# Side-chain replacements in a nanobody directed at a DUF7668 protein

The target is a DUF7668 domain-containing protein from Spirosomataceae, and the sequence used here may cover only one domain of it.

Target sequence: MEKNKIEITVKYLLKLIINHQFDLIFENNLYKKISKEDFEEEVLTHPGKLTMPPIYQLNNLDFYETNFDNQVWVDVPLWFDHKESDLTLSCLIYNVNEEEYKYSIEDIHVL

Starting binder, a nanobody (VHH) of 113 residues: EVQLVESGGGVVQPGGSLRLSCVASRIDLSLLVIAWYRQTPGNQRDWLATIEDDGSANYADSVKGRFTVSRDNAKNTVYLQMNSLRPEDTALYYCRDRFGVYWGQGTLVTVSS

Co-folded model of the target and the binder:
Amino acid sequence: MEKNKIEITVKYLLKLIINHQFDLIFENNLYKKISKEDFEEEVLTHPGKLTMPPIYQLNNLDFYETNFDNQVWVDVPLWFDHKESDLTLSCLIYNVNEEEYKYSIEDIHVL
Amino acid sequence: EVQLVESGGGVVQPGGSLRLSCVASRIDLSLLVIAWYRQTPGNQRDWLATIEDDGSANYADSVKGRFTVSRDNAKNTVYLQMNSLRPEDTALYYCRDRFGVYWGQGTLVTVSS
């Protein structure tokens, strides 16, 4: 899976989380590993205002290949008040075809 | 619930033009990347065009130069301007969020004399 496609998907999710679009995030969520309500609670109860990570973070995301060729696991630290936090989003990113990506929210947790 | 609704389809002669609309509800369209697709009976949906949240656009070779995608965020709407229409453009047309998993009802375009 190409690195830019991973970054596109992560930027989409972060933009929607920052704008509190949890209904859309979970409408498009391929598998129900975590509830919208639990995810929303973890994000909204964290102190500070959610902000977009700097470009160097987005260019250096931790991703892991799985047993399936069309998916990767990505861990994305959330940033609050322009500071990296230990609250981490874990998601699977699927490459369906060249113009279509899908994702699954796997977990949100403190490292 | 977020919805994207297609409209503007109809019957047009070869060489004619139509403008399709994709109206978003319950979400600010400026947050989305929208793509247009079309489908004929018995075939898969074909990607046609994508418009990014910053307004930049990409097109499939089959429609490049004839179709133009644009956005009007104040109206929460994306448009597909279709010019120089051909009988092979006859199809059901859909818009969707790039990451969307659901399809709307679409809008039918028929190009015939």
């Amino acid at each position: 899976m190409e690195k830019n496609k991973i970054e596109i998907t992560v930027k989409y999710l972060l933009k929607l989380i920052i704008n509190h679009q949890f209904d859309l995030i979970f409408e498009n969520n391929l598998y129900k590993k975590i509830s919208k309500e639990d995810f929303e609670e973890e994000v909204l109860t964290h102190p500070g205002k959610l902000t977009m990570p700097p470009i160097y973070q987005l260019n250096n995301l931790d991703f892991y290949e799985t047993n399936f060729d069309n998916q990767v696991w990505v861990d994305v630290p959330l940033w609050f008040d322009h500071k990296e936090s230990d609250l981490t989003l874990s998601c699977l990113i699927y490459n369906v075809n060249e113009e279509e990506y899908k994702y699954s929210i796997e977990d949100i947790h403190v490292l | 619930e977020v919805q994207l609704v297609e409209s503007g389809g109809g019957v047009v002669q070869p060489g004619g033009s139509l403008r399709l609309s994709c109206v978003a509800s319950r979400i600010d369209l400026s947050l989305l990347v929208i793509a247009w697709y079309r489908q004929t009976p018995g075939n898969q949906r074909d990607w046609l065009a994508t418009i990014e949240d910053d307004g930049s656009a990409n097109y499939a070779d089959s429609v490049k130069g004839r179709f133009t995608v644009s956005r009007d965020n104040a109206k929460n709407t994306v448009y597909l301007q279709m010019n120089s229409l051909r009988p092979e453009d006859t199809a059901l047309y859909y818009c969707r969020d790039r990451f969307g998993v659901y399809w709307g009802q679409g809008t039918l375009v028929t190009v015939s004399s």

The site on the target has two parts. One is largely helical and lies between Lys5 and Leu30; the other comprises Glu99, in a loop, and the strand from Glu100 to Tyr103. Numbering is sequential along each chain and follows no antibody scheme.

All structures and binding outcomes here are computed predictions, and none has been measured. Each candidate is built on the best design so far, called the baseline, and is compared with it.

## 1. R96S

The candidate carrying R96S is predicted to underperform the baseline by a wide margin. Binder Arg96, in CDR3, forms a salt bridge with target Glu100, although it also lies near the like charge of target Lys102. Serine offers neither the charge nor the reach for that bridge, and the complex can no longer be modelled reliably. Arg96 is kept.

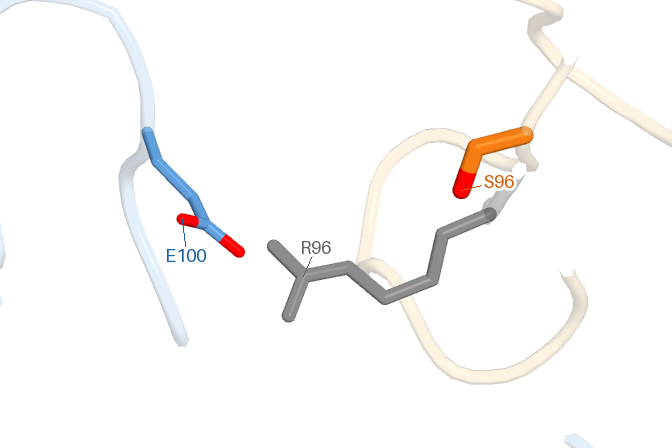
R96S beside target Glu100, with the old side chain in gray, the new one in orange and the target in blue. Here and below, any dashes link polar atoms that lie close in one sampled model; a bond that most other predictions lack is treated as absent in the text.

## 2. R96I

With R96I introduced, predicted affinity falls steeply. Isoleucine cannot pair with target Glu100 either, and again no dependable binding geometry emerges. Since both a small polar and a hydrophobic replacement fail, the position probably needs arginine's charge or length.

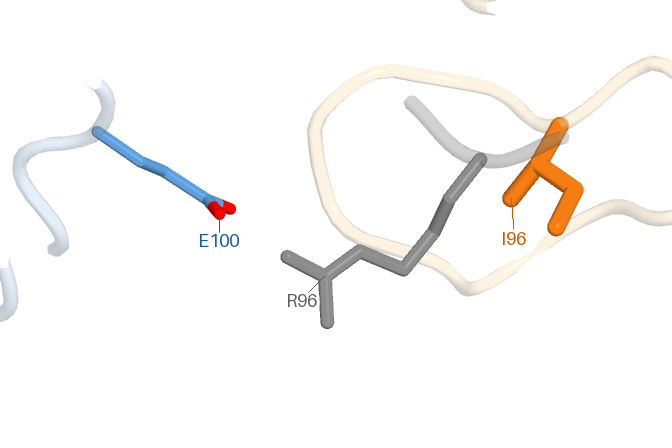
R96I beside target Glu100.

## 3. D53V

The replacement D53V is predicted to be strongly affinity-lowering. Binder Asp53, in CDR2, forms a salt bridge with target Lys15, which valine only grazes. Two hydrogen bonds appear along the target strand, but binder Ser30 loses its backbone hydrogen bond to Lys15, and binder Phe99 loses contact with target Ile8 and Tyr101. The charge pair may therefore help to seat the wider interface, and it is retained.

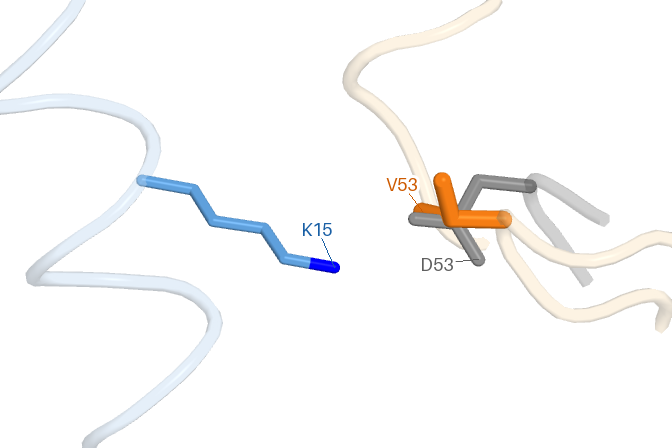
D53V beside target Lys15.

## 4. E52I

Within CDR2, E52I favors binding in the model. Binder Glu52 has no consistent partner, whereas isoleucine rests against target Ile8. Exchanging an unpaired charge for a hydrophobic contact plausibly outweighs the contacts lost with target Gln21 and Asn28. This candidate becomes the baseline.

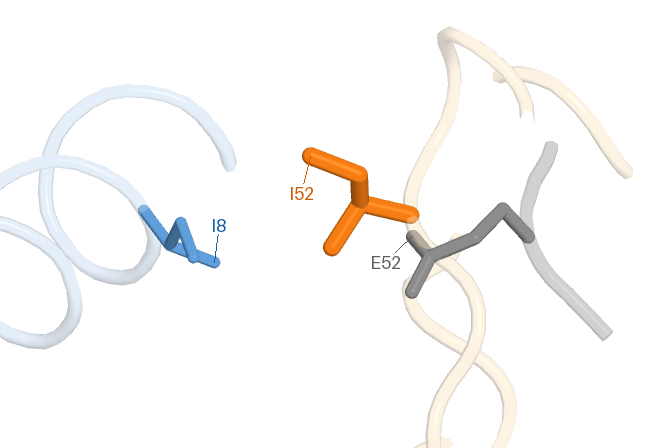
E52I beside target Ile8.

## 5. L31H

When L31H is tried, modelled binding drops sharply. Binder Leu31, in CDR1, lies against target Lys15, Leu16 and Asn19. With histidine the binder cannot be placed with confidence, perhaps because a polar ring is a poor match for Leu16 and the aliphatic stem of Lys15.

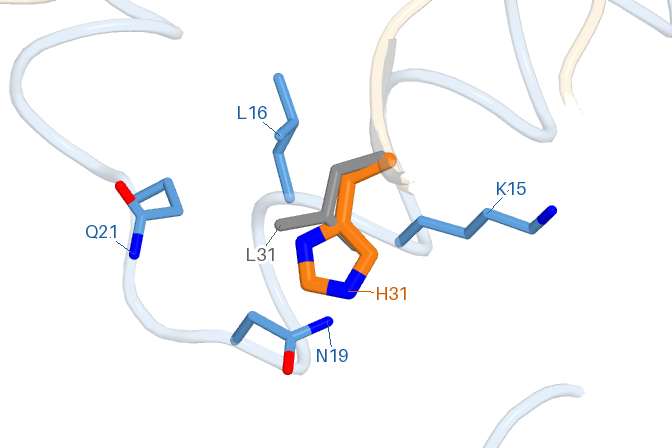
L31H among target Lys15, Leu16, Asn19 and Gln21.

## 6. L31V

As long as L31V is included, the binder is expected to underperform the baseline. Valine keeps the contact with target Leu16 but gives up those with Lys15 and Asn19, and added packing of binder Asp53 against Lys15 does not compensate. The position seems to need leucine's reach as well as its hydrophobicity, and Leu31 stays.

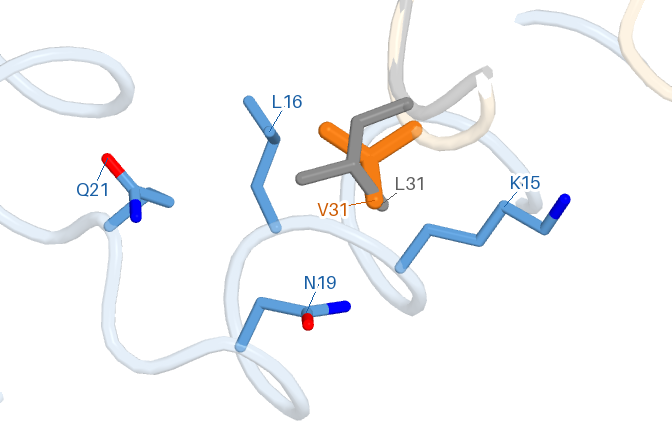
L31V among target Lys15, Leu16, Asn19 and Gln21.

## 7. D97Y

The D97Y candidate stands far below the baseline in predicted binding. Binder Asp97, in CDR3, both hydrogen-bonds to target Tyr12 and packs against it. A much larger aromatic side chain may not fit there, although the resulting complex is too uncertain to show a clash.

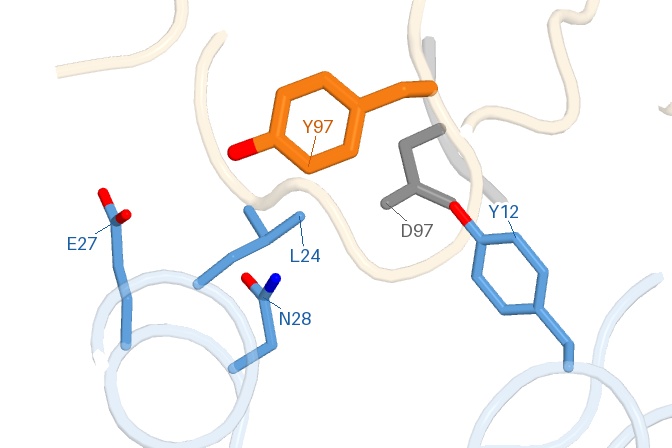
D97Y among target Tyr12, Leu24, Glu27 and Asn28.

## 8. L31N+D97Y

With L31N+D97Y introduced, computed affinity falls heavily. The pair alters both the CDR1 packing around target Leu16 and the CDR3 hydrogen bond to target Tyr12, and yields no trustworthy arrangement of the chains. Because D97Y is already very damaging alone, the effect of asparagine at binder position 31 cannot be read from this result.

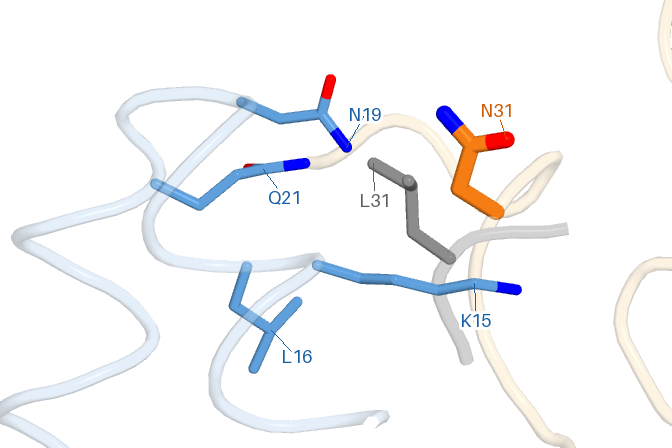
L31N among target Lys15, Leu16, Asn19 and Gln21.

## 9. Y102N

The replacement Y102N is predicted to be roughly affinity-preserving. Binder Tyr102, in CDR3, lies against target Glu27 and hydrogen-bonds to it. Asparagine keeps the bond without the packing, which suggests that the ring contributes little. With no clear gain, the baseline keeps its tyrosine.

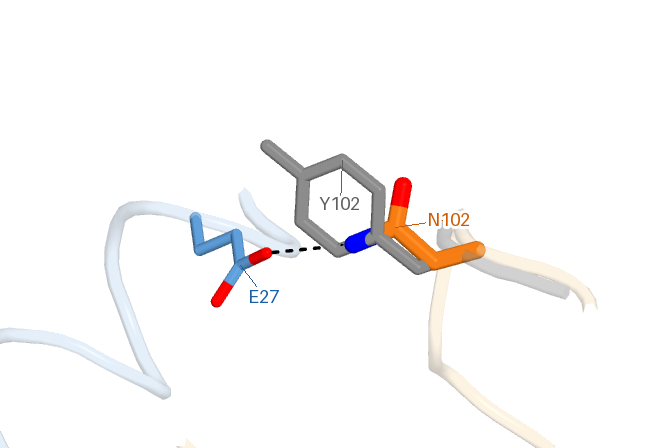
Y102N beside target Glu27.

## 10. L31F+G100E

Together, L31F+G100E strongly disfavor predicted binding. In the baseline, binder Leu31 sits on the target helix, and binder Gly100, in CDR3, makes a backbone hydrogen bond to target Lys102. The candidate has no well-defined binding mode. Either larger side chain could crowd the interface, but their effects cannot be separated.

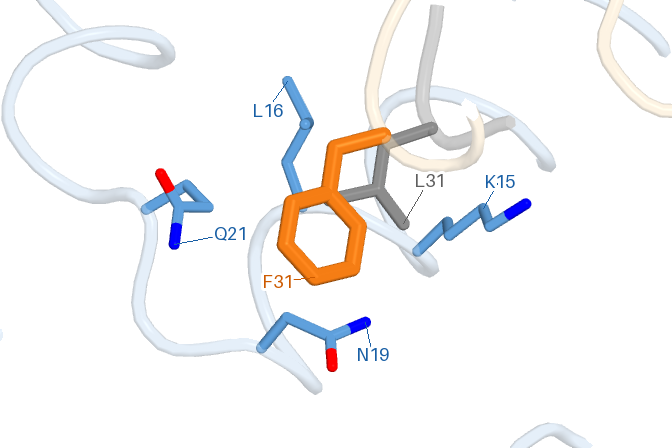
L31F among target Lys15, Leu16, Asn19 and Gln21.

## 11. F99S

When F99S is tried, binding drops steeply in the model. Binder Phe99, in CDR3, spans both parts of the site, touching target Thr9 and Tyr12 on the helix and Tyr101 and Tyr103 on the strand. Serine would presumably leave this largely aromatic space unfilled, and no reliable complex is obtained.

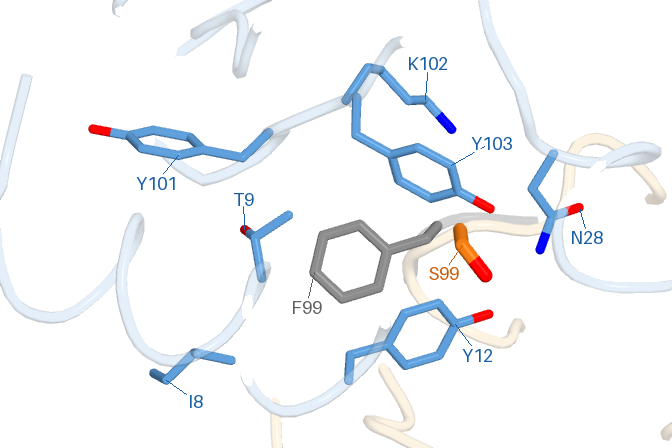
F99S, laid onto the earlier design's pose, among target Ile8, Thr9, Tyr12, Asn28, Tyr101, Lys102 and Tyr103.

## 12. F99W

With F99W included, the binder is expected to fall far short of the baseline. Tryptophan packs against target Ile8, Thr9, Tyr12 and Tyr103, and hydrogen-bonds to Thr9 and the backbone of Tyr101, so its own contacts do not explain the result. Binder Leu31, however, exchanges target Lys15 and Leu16 for Gln21, hinting that the larger ring shifts the binder on the helix.

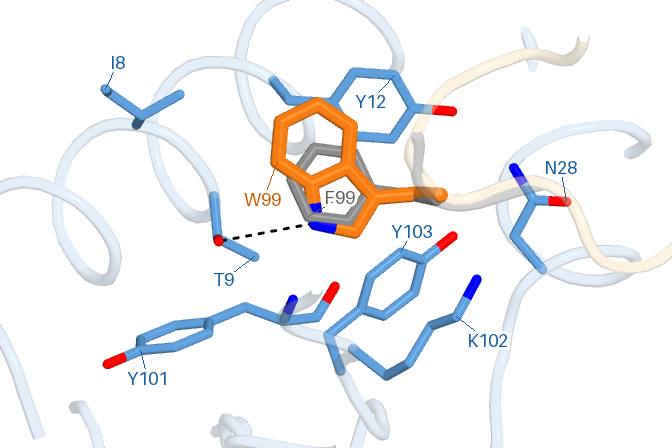
F99W among target Ile8, Thr9, Tyr12, Asn28, Tyr101, Lys102 and Tyr103.

## 13. D97L

The D97L candidate is predicted to underperform the baseline severely. Leucine is branched like aspartate, but its side chain cannot hydrogen-bond to target Tyr12, and the binder's placement becomes uncertain. This points to a need for polarity at binder position 97, beyond any limit on size.

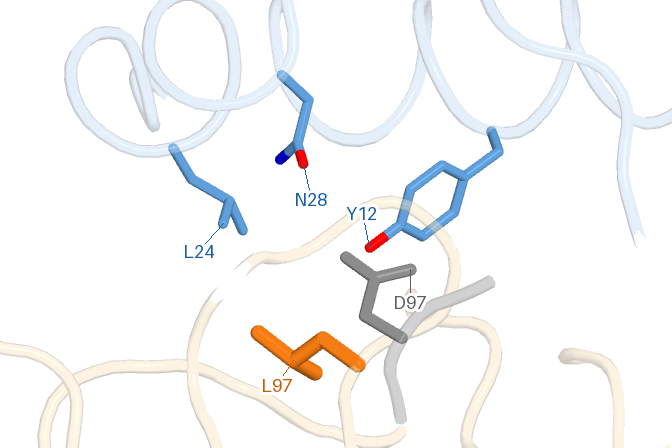
D97L among target Tyr12, Leu24 and Asn28.

## 14. I27V+D53S

With I27V+D53S introduced, predicted affinity falls. Binder Ile27, in CDR1, only brushes target Leu16, Gln21 and Leu24, and valine still brushes the last two. Binder Asp53 forms salt bridges with target Lys11 and Lys15 in this baseline, which serine reduces to a hydrogen bond with Lys15. The lost charge is a plausible cause, consistent with D53V, but neither replacement is tested alone.

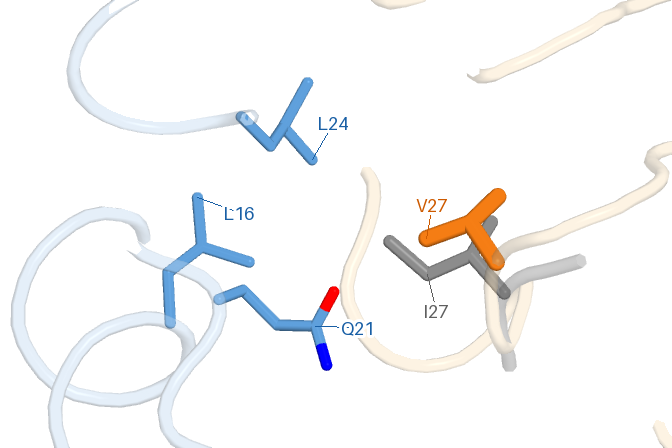
I27V among target Leu16, Gln21 and Leu24.

## 15. L32V+D97S

The pair L32V+D97S is computed to be strongly affinity-lowering. Binder Leu32, in CDR1, makes only glancing contact with target Tyr12 and Leu24, while binder Asp97 hydrogen-bonds to Tyr12. Serine may be too short to preserve that bond, but there is no dependable structure to inspect, and L32V may share the responsibility.

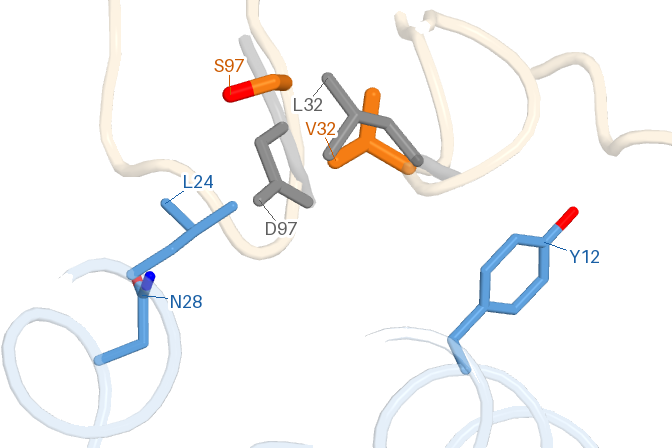
L32V+D97S among target Tyr12, Leu24 and Asn28.

## 16. F99L

Within CDR3, F99L greatly disfavors modelled binding. Leucine retains target Tyr12 and Tyr103 but misses Thr9 and Tyr101. Binder Leu31 also leaves target Leu16, and new contacts elsewhere do not make up the difference. Taken with serine and tryptophan, this suggests that the space suits the size and flat shape of a phenyl ring. The baseline still differs from the start only by E52I.

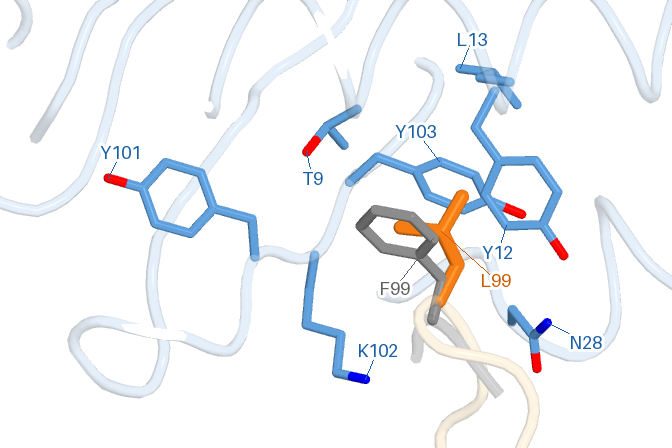
F99L among target Thr9, Tyr12, Leu13, Asn28, Tyr101, Lys102 and Tyr103.

## 17. G100A+V101F

When G100A+V101F is tried, predicted binding rises. Binder Ala100 preserves glycine's backbone hydrogen bond to target Lys102. Next to it in CDR3, binder Val101 scarcely reaches target Glu27 and Asn28, whereas phenylalanine packs against target Asn28, Leu30 and Lys102. Binder Asp53 also gains packing against target Lys15. The ring may fill underused space, although the gain can be assigned only to the pair. Both replacements enter the baseline.

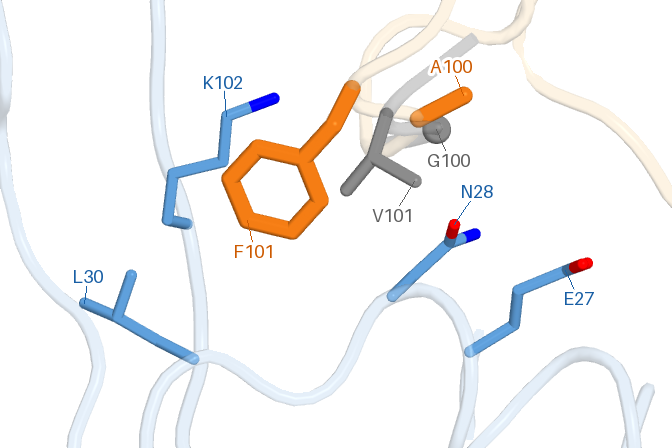
G100A+V101F among target Glu27, Asn28, Leu30 and Lys102.

## 18. R98Y

As long as R98Y is included, the binder is expected to outbind the baseline. Binder Arg98, in CDR3, hydrogen-bonds to the backbone of target Glu99 and, through its own backbone, to target Lys102, but it holds a positive charge near target Lys5. Tyrosine bonds to the backbones of target Glu99 and Glu100 and packs against Glu99 and Tyr101. Relief of repulsion and added packing probably outweigh the loss of the Lys102 bond and of binder Asp53's packing against target Lys15. R98Y is carried forward.

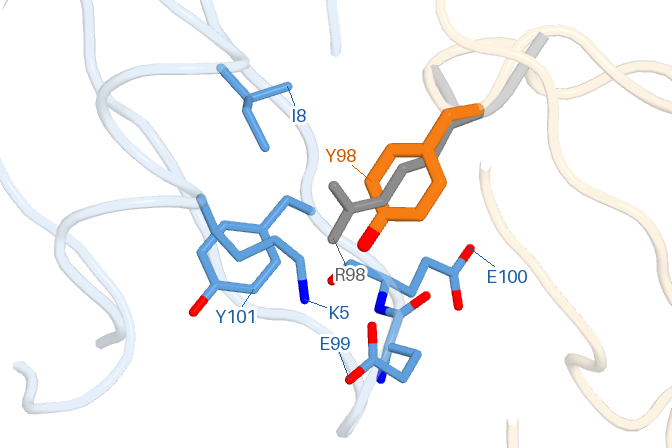
R98Y among target Lys5, Ile8, Glu99, Glu100 and Tyr101.

## 19. F99Q+F101I

The F99Q+F101I candidate is predicted to trail the baseline by a large margin. Binder Gln99 contacts target Tyr12, Asn28, Lys102 and Tyr103 and bonds to the backbone of Tyr101, but lacks phenylalanine's packing against Thr9 and Tyr101. Binder Ile101 keeps target Asn28 and Leu30 while losing Lys102, and binder Tyr98 loses its bond to target Glu100. The new contacts apparently cannot replace two aromatic rings, though the cost of each replacement is unresolved. Neither is adopted.

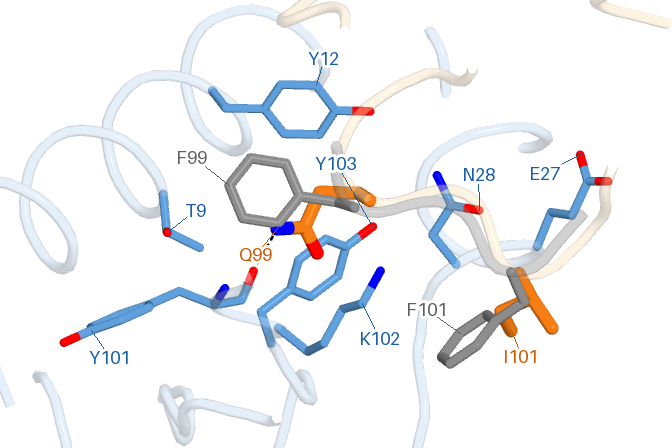
F99Q+F101I among target Thr9, Tyr12, Glu27, Asn28, Tyr101, Lys102 and Tyr103.

## The best design and what the target favors

The best design carries E52I+R98Y+G100A+V101F. It is predicted to bind far better than the starting nanobody, and its interface is modelled with confidence.

Final sequence: EVQLVESGGGVVQPGGSLRLSCVASRIDLSLLVIAWYRQTPGNQRDWLATIIDDGSANYADSVKGRFTVSRDNAKNTVYLQMNSLRPEDTALYYCRDYFAFYWGQGTLVTVSS

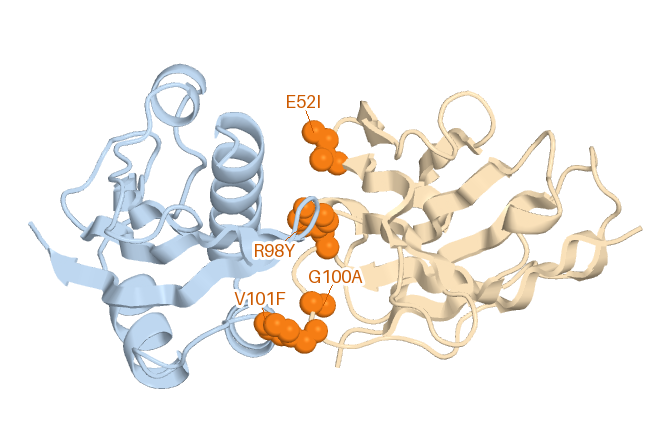
The whole final complex, with the target in pale blue, the binder in pale orange and the side chains that differ from the start as orange spheres.

The predictions place the core of the interface in the binder's CDR3. They favor Phe99 between the target's helix and strand, and Asp97 as a hydrogen-bond partner for target Tyr12 and Asn28. Flanking aromatics are also favored: binder Tyr98 along the target strand, and binder Phe101, tested only together with Ala100, against target Asn28, Leu30 and Lys102. Binder Arg96 is preferred to serine or isoleucine, although its initial salt bridge with target Glu100 is not seen in the final complex.

On the helical side, the predictions favor binder Leu31 across target Lys15, Leu16 and Asn19, a hydrophobic Ile52 against target Ile8, and an acidic Asp53 facing target Lys11 and Lys15. At the edge of CDR3, binder position 102 accepts asparagine, which keeps the hydrogen bond to target Glu27.

The changes predicted to cost binding are removing the charge at binder positions 53 or 96, putting a bulky or hydrophobic residue at 97, using a shorter or more polar residue at 31, and exchanging the phenyl ring at 99 for something smaller or larger. The predicted gains come where the starting side chain is unpaired, hardly reaches the target or lies near a like charge.